Biochemist: The target is a bacterial Knr4/Smi1-like domain-containing protein: MPNIEDLKEKYKAYYDLDSGSKEALKAIERKLVIELPLDFKEIALFYNGGLIGGISHHAISNEANSLNIVDETLRLRKSISLASEYIVLAEPPESIIVLDVSNIPAVIWCDSIDAENINTKKFDTPPDSWESYASFFSYLLGREESGDY

The starting minibinder is: SEEFEELDDEEAAEAVQEMEDLAEEAAEDHLEFEEAAGGKNKHLLKQIKKAIDNFEEAIEAFKKSGNTLEAASSVKRQGQEAINNVKKEYRKLQ

Here is the predicted structure of the unmutated complex.
């Protein structure tokens, strides 16, 4: 698992740090009825969503007037029956990125037409995946460094 | 069933107008941020521009072949997220 302090320093090279809140994270857990992984919570103290690695991520907040992981997760739970252990991190063009808070791989980035297969993780074509949120975040920082996206 | 609902001509035109209003807002915010950055934040400005360009391409794709409520909603979310990103980064300069 990548060192969180190293990830924070790499992130600072490209973007200003966000002010995170443990109270906001608790509100997210209550509204989604989940327990967020430790590495996600540590990164969320300096990164509240937004642009990274050429991807626009939903805000890591619970505010009703924003495109945020709470509202967008609840929308997908309703519209495609996304299982309760998933949260929706981002919806890039024609794809979806989800975090499984309980199982491995923790992060899955799949084509939108494969979204129905997320719950079982049984895909016809294996999607990109990461064992942890921290390793996914490290991958996104690698995209910033290379400029290849 | 709601995801597959087709928009009639009037609804589609209204959706396109909303998308174009969002694009105008994104462009104005991007210009304001660029001026405030004063030559700094080149990487961030590049990423913001790319996101706005992608959003404008999504609008054009919708005009050509989009016809559902979900397709329109998806493009509008992309635009709103581009705007949110610019405003967030602009606030960090303050």
């Amino acid at each position: 698992m990548p060192n969180i302090e190293d990830l924070k320093e790499k992130y600072k090279a490209y973007y200003d740090l966000d002010s995170g809140s443990k109270e906001a994270l608790k509100a997210i857990e209550r509204k989604l009825v989940i327990e967020l992984p430790l590495d996600f919570k540590e990164i969320a103290l300096f990164y509240n969503g937004g642009l990274i690695g050429g991807i626009s991520h939903h805000a890591i907040s619970n505010e009703a007037n924003s495109l945020n992981i709470v509202d967008e997760t609840l929308r997908l739970r309703k519209s495609i029956s996304l299982a309760s252990e998933y949260i929706v991190l981002a919806e890039p063009p024609e794809s979806i990125i989800v975090l499984d808070v309980s199982n491995i791989p923790a992060v899955i980035w799949c084509d939108s037409i494969d979204a129905e297969n997320i719950n079982t993780k049984k895909f016809d074509t294996p999607p990109d995946s990461w064992e942890s949120y921290a390793s996914f975040f490290s991958y996104l920082l690698g995209r910033e460094e290379s400029g290849d996206y | 069933s709601e995801e597959f609902e087709e928009l009639d001509d009037e609804e589609a035109a209204e959706a396109v107008q909303e998308m174009e209003d969002l694009a105008e807002e994104a462009a104005e915010d991007h210009l304001e941020f660029e001026e405030a950055a004063g030559g700094k934040n080149k990487h961030l400005l590049k990423q913001i521009k790319k996101a706005i360009d992608n959003f404008e391409e999504a609008i054009e794709a919708f005009k050509k072949s989009g016809n559902t409520l979900e397709a329109a909603s998806s493009v509008k979310r992309q635009g709103q997220e581009a705007i949110n990103n610019v405003k967030k980064e602009y606030r960090k300069l303050q």

Structural biologist: All structures and binding effects here are predictions, not measurements.

Biochemist: The first design has E81R and K92S. Binder E81 hydrogen-bonds to target H58, and binder K92 salt-bridges target D18. Does predicted binding go down?

Structural biologist: Yes, sharply. No reliable pose emerges; arginine may not suit the H58 site, but K92S could contribute. The start remains the reference, our best design so far.

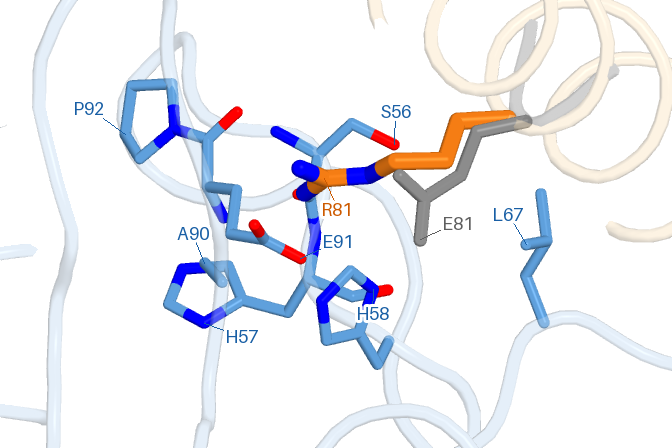
E81R overlaid on the earlier pose near target S56, H58 and L67, with the old side chain gray, the new orange and target residues blue. Each close-up shows one of several predicted models, with close polar atoms joined by dashes; a bond that most other predictions lack is treated as absent in the text.

Biochemist: Binder R77 lies against target L67 and R75, while binder E89 has no stable partner. What is the impact of R77N with E89L?

Structural biologist: Strongly negative, most likely. The binder cannot be placed confidently, so lost arginine packing is only a guess.

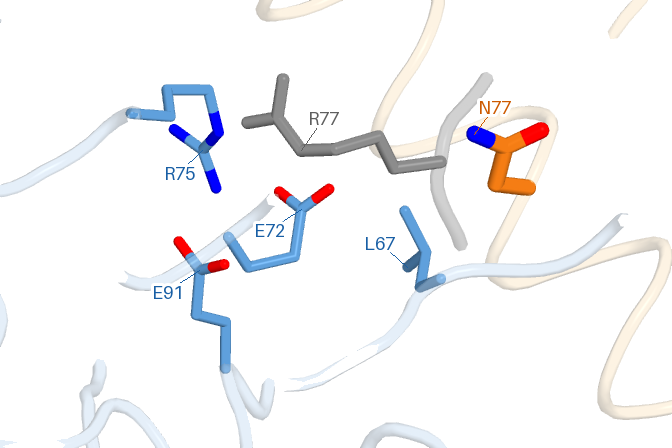
R77N near target L67, E72 and R75.

Biochemist: Binder E3 grazes target S79. Is binding worse or better with E3T plus E81R?

Structural biologist: Predicted to be far worse. Again the pose is uncertain, casting suspicion on the shared E81R.

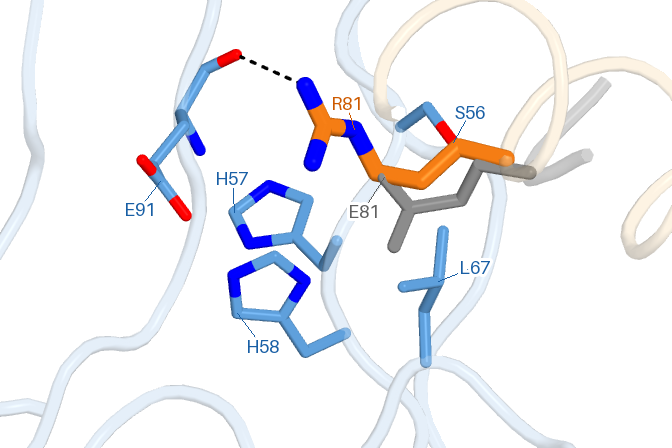
E81R near target S56, H58 and L67.

Biochemist: Binder K50 hydrogen-bonds to target Y149's backbone. How does predicted affinity change with E3R and K50V?

Structural biologist: It falls. Arginine still only brushes target S79, and valine touches target G54 and Y149 without the hydrogen bond. Binder K92 also loses target D16 and D18, so missing polar contacts may be responsible.

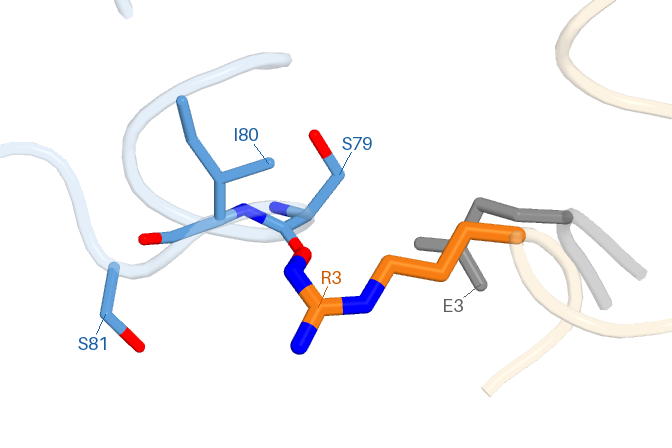
E3R near target S79, I80 and S81.

Biochemist: E2Y and S73N change residues with no lasting target contact. Does predicted binding drop?

Structural biologist: No, it goes up, and this becomes the reference. Tyrosine rests against target I80 while the asparagine finds no partner, suggesting that hydrophobic packing helps.

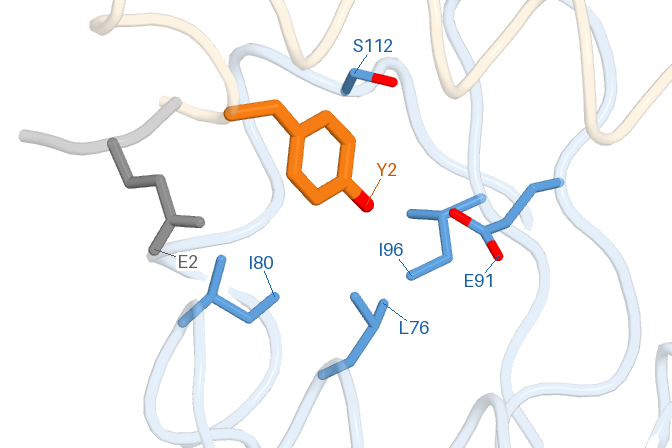
E2Y near target L76 and I80, with the old binder overlaid on the new pose.

Biochemist: Y2E and E81A replace that tyrosine and the glutamate contacting target H58 and L67. How would you describe their impact?

Structural biologist: Very negative, in the prediction. The binder shifts, and these positions lose target I80 and H58 while keeping L67. Either loss could matter.

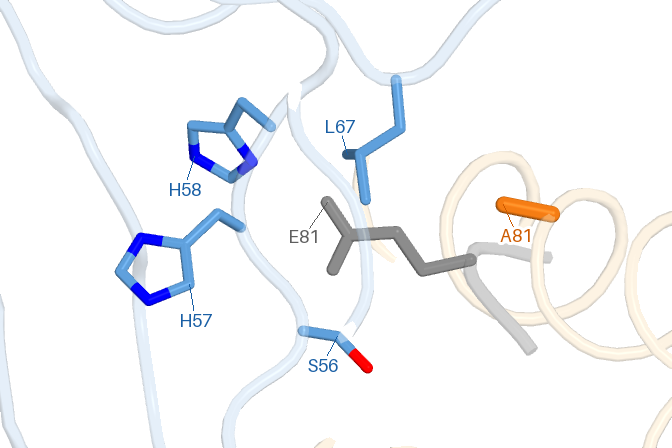
E81A near target H58 and L67.

Biochemist: Y2D, A51E and K92F alter residues that respectively touch target I80, skim L51, and bond to D16 and D18. Worse or better?

Structural biologist: Much worse, as modelled. Glutamate gains a hydrogen bond to target S56, but the I80 contact disappears, and phenylalanine lies against D16 and D18 without pairing their charges. Those losses probably outweigh the gain.

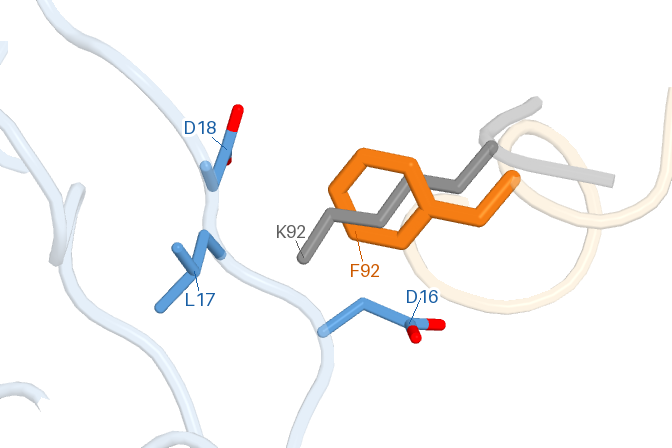
K92F near target D16 and D18.

Biochemist: Binder I48 grazes target L51, and binder E81 bonds to target H58. Describe predicted affinity after I48L and E81S.

Structural biologist: It falls steeply. Leucine meets target L51, but serine misses H58, and the shifted binder loses packing on target I80 and R75. Serine may be too short to hold this pose.

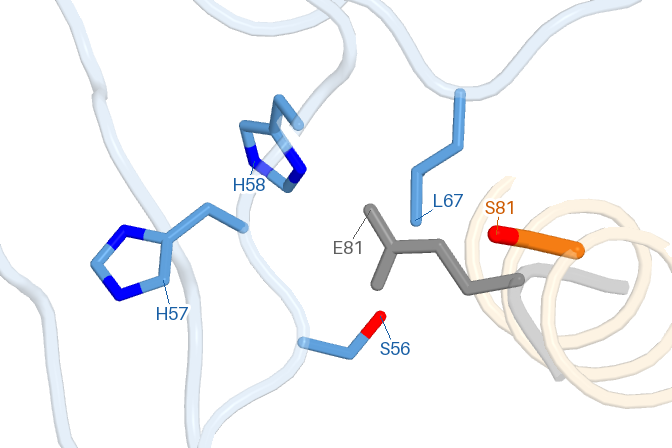
E81S near target H58 and L67.

Biochemist: Binder H43 touches target Y14 and Y15 and hydrogen-bonds to E144; binder N84 brushes target S66 and L67. Do H43N and N84D lower predicted binding?

Structural biologist: Yes, greatly. Asparagine hardly reaches target Y14 and E144, and aspartate stays peripheral. Losing the histidine ring seems the likelier cause.

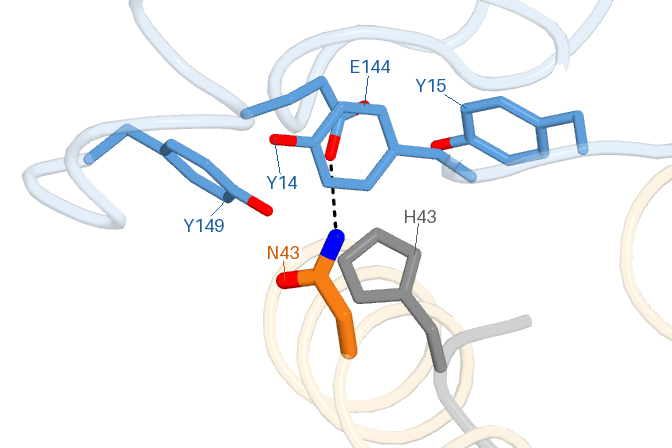
H43N near target Y14, Y15 and E144.

Biochemist: Binder E70 only skims target R75. What is the impact of E70L with E81A, which again removes target H58's partner?

Structural biologist: Positive, most likely, giving a new reference. The pose moves: leucine meets target S112, binder Y2 and E3 form backbone hydrogen bonds with target S79, and E3 salt-bridges target R75. Alanine makes little contact, so this new anchoring may compensate.

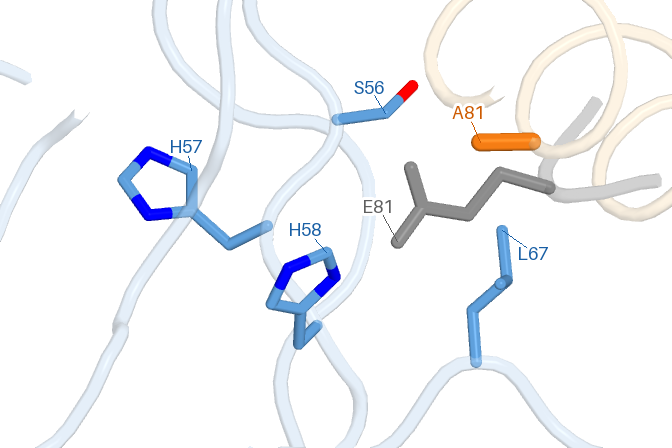
E81A near target S56, H58 and L67.

Biochemist: Next come L44I, L45V and A81E. The first position touches target Y15, the second nothing steadily, and the third grazes target S56 and L67. Worse or better?

Structural biologist: Better, by prediction, and all three enter the reference. Isoleucine keeps target Y15, valine stays unengaged, and glutamate regains the H58 hydrogen bond, plausibly the main benefit. Binder K92 also pairs with target D16.

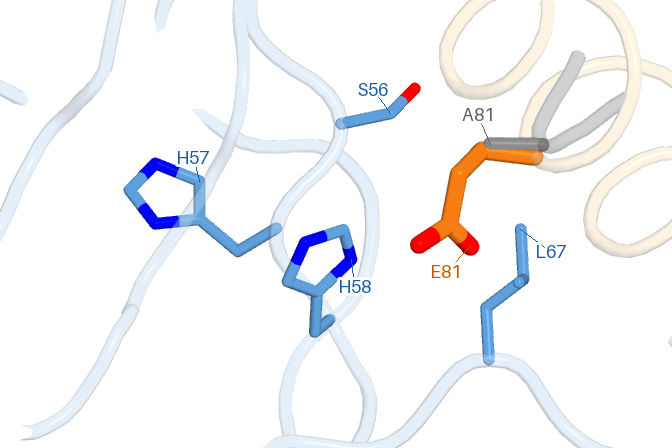
A81E near target S56, H58 and L67.

Biochemist: Binder E3 now holds target R75 and S79, and binder L70 touches target S112. What happens to predicted affinity with E3L and L70F?

Structural biologist: It drops sharply. Phenylalanine keeps target S112, but the pose changes and the binder's N-terminus loses target S79, I80 and S81. The glutamate probably secures that segment.

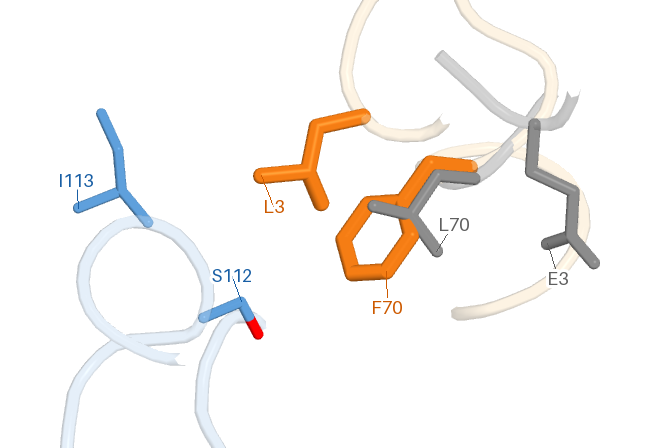
E3L and L70F near target S112 and I113, with the old binder overlaid on the new pose.

Biochemist: Binder A71 sits against target E94, and binder N85 hydrogen-bonds to target S56. Does predicted binding decline with A71Q and N85M?

Structural biologist: Yes, it declines. Methionine trades that bond for packing on target L51. Glutamine only brushes target S112, which binder L70 releases, perhaps because of the extra bulk next door.

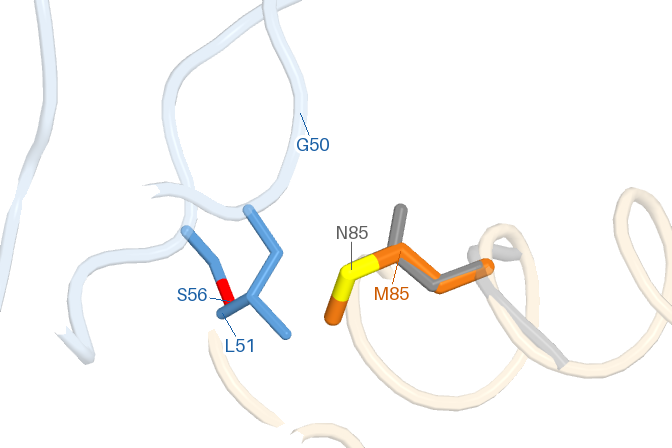
N85M near target L51 and S56.

Biochemist: L70V, N85T and K88H replace the partners of target S112, S56 and D18, respectively. What is their impact?

Structural biologist: Most likely very negative. In a shifted pose, threonine keeps target S56, valine loses S112, and histidine exchanges the D18 salt bridge for contacts around G49. N-terminal bonds also go. Valine and histidine may lack the necessary reach.

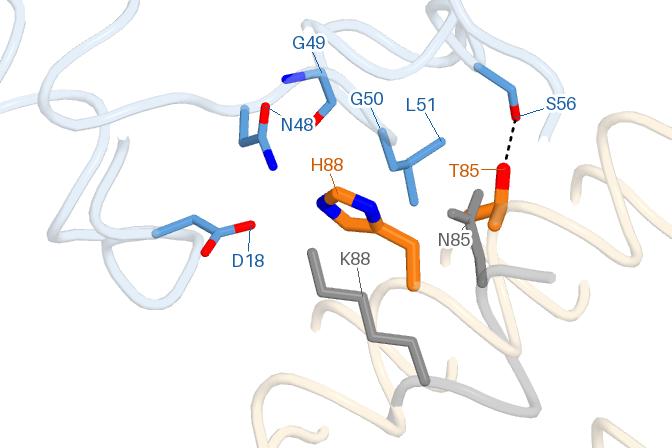
K88H and N85T near target D18, G49, L51 and S56.

Biochemist: Binder F62 grazes target E94, and binder E81 bonds to target H58. Is binding worse or better with F62W and E81D?

Structural biologist: Computed to be far worse, with no dependable pose to explain why. Aspartate's shorter reach and tryptophan's bulk are both candidates.

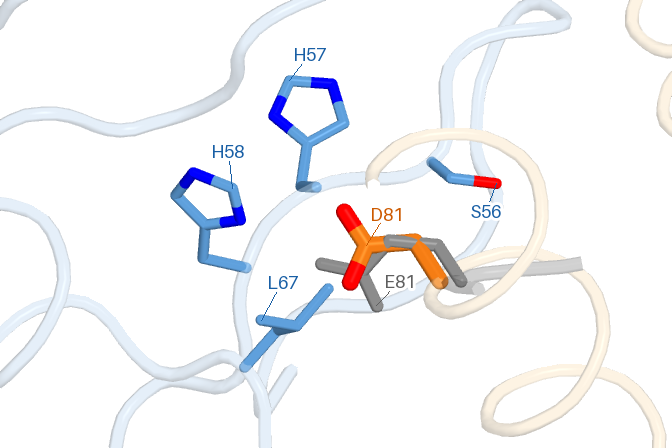
E81D near target S56, H58 and L67.

Biochemist: E3I and F62Q replace target R75's salt-bridge partner and that same phenylalanine. Describe the change in predicted affinity.

Structural biologist: It falls a long way. Isoleucine merely skims target S112, glutamine has no stable contact, and the N-terminus again loses its hold. A hydrophobic residue apparently cannot replace this glutamate.

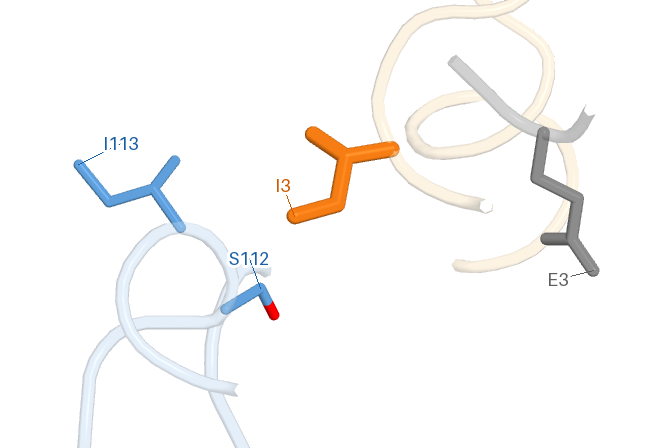
E3I near target S112 and I113, with the old binder overlaid on the new pose.

Biochemist: E3K and E81D change the glutamates holding target R75 and H58. Does predicted binding go down?

Structural biologist: Yes, by a lot. The binder shifts, lysine just reaches target E116, and aspartate touches target S56 without bonding to H58. Reversed charge and shortened reach may both contribute.

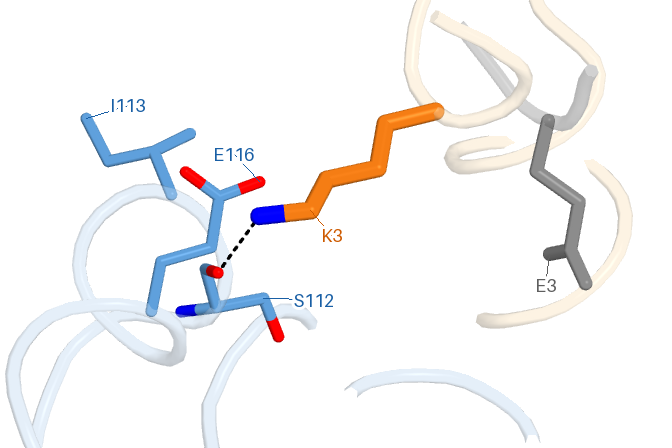
E3K near target S112, I113 and E116, with the old binder overlaid on the new pose.

Biochemist: Which design is best overall?

Structural biologist: The one carrying E2Y, L44I, L45V, E70L and S73N, predicted to be far better than the start, with a confident interface: SYEFEELDDEEAAEAVQEMEDLAEEAAEDHLEFEEAAGGKNKHIVKQIKKAIDNFEEAIEAFKKSGNTLLAANSVKRQGQEAINNVKKEYRKLQ

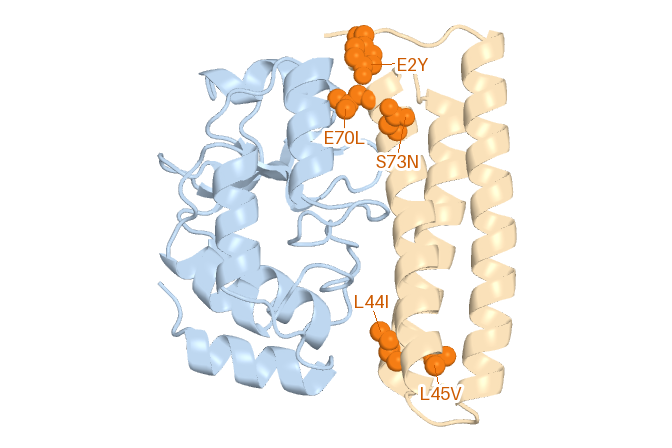
The final complex, with the target pale blue, the binder pale orange and side chains differing from the start as orange spheres.

Biochemist: What does this target want from a binder?

Structural biologist: The predictions favor glutamate at binder position 81, long enough to reach target H58, and at position 3, pairing with target R75 while the N-terminal backbone bonds to target S79. They also favor packing side chains at binder Y2 and L70, though neither mutation appears alone.

Elsewhere, they favor binder H43's ring and an aliphatic residue at 44 against target Y14 and Y15, hydrogen bonding from binder K50 and N85 to target Y149 and S56, and long, positive side chains at binder K88 and K92 facing target D18 and D16.

They argue against arginine or aspartate at 81, hydrophobic or positive residues at 3, and trading hydrogen bonds or salt bridges for packing alone. Context matters, however: E81A appears in both a predicted loss and a predicted gain, so judge each mutation with its companions and the resulting pose.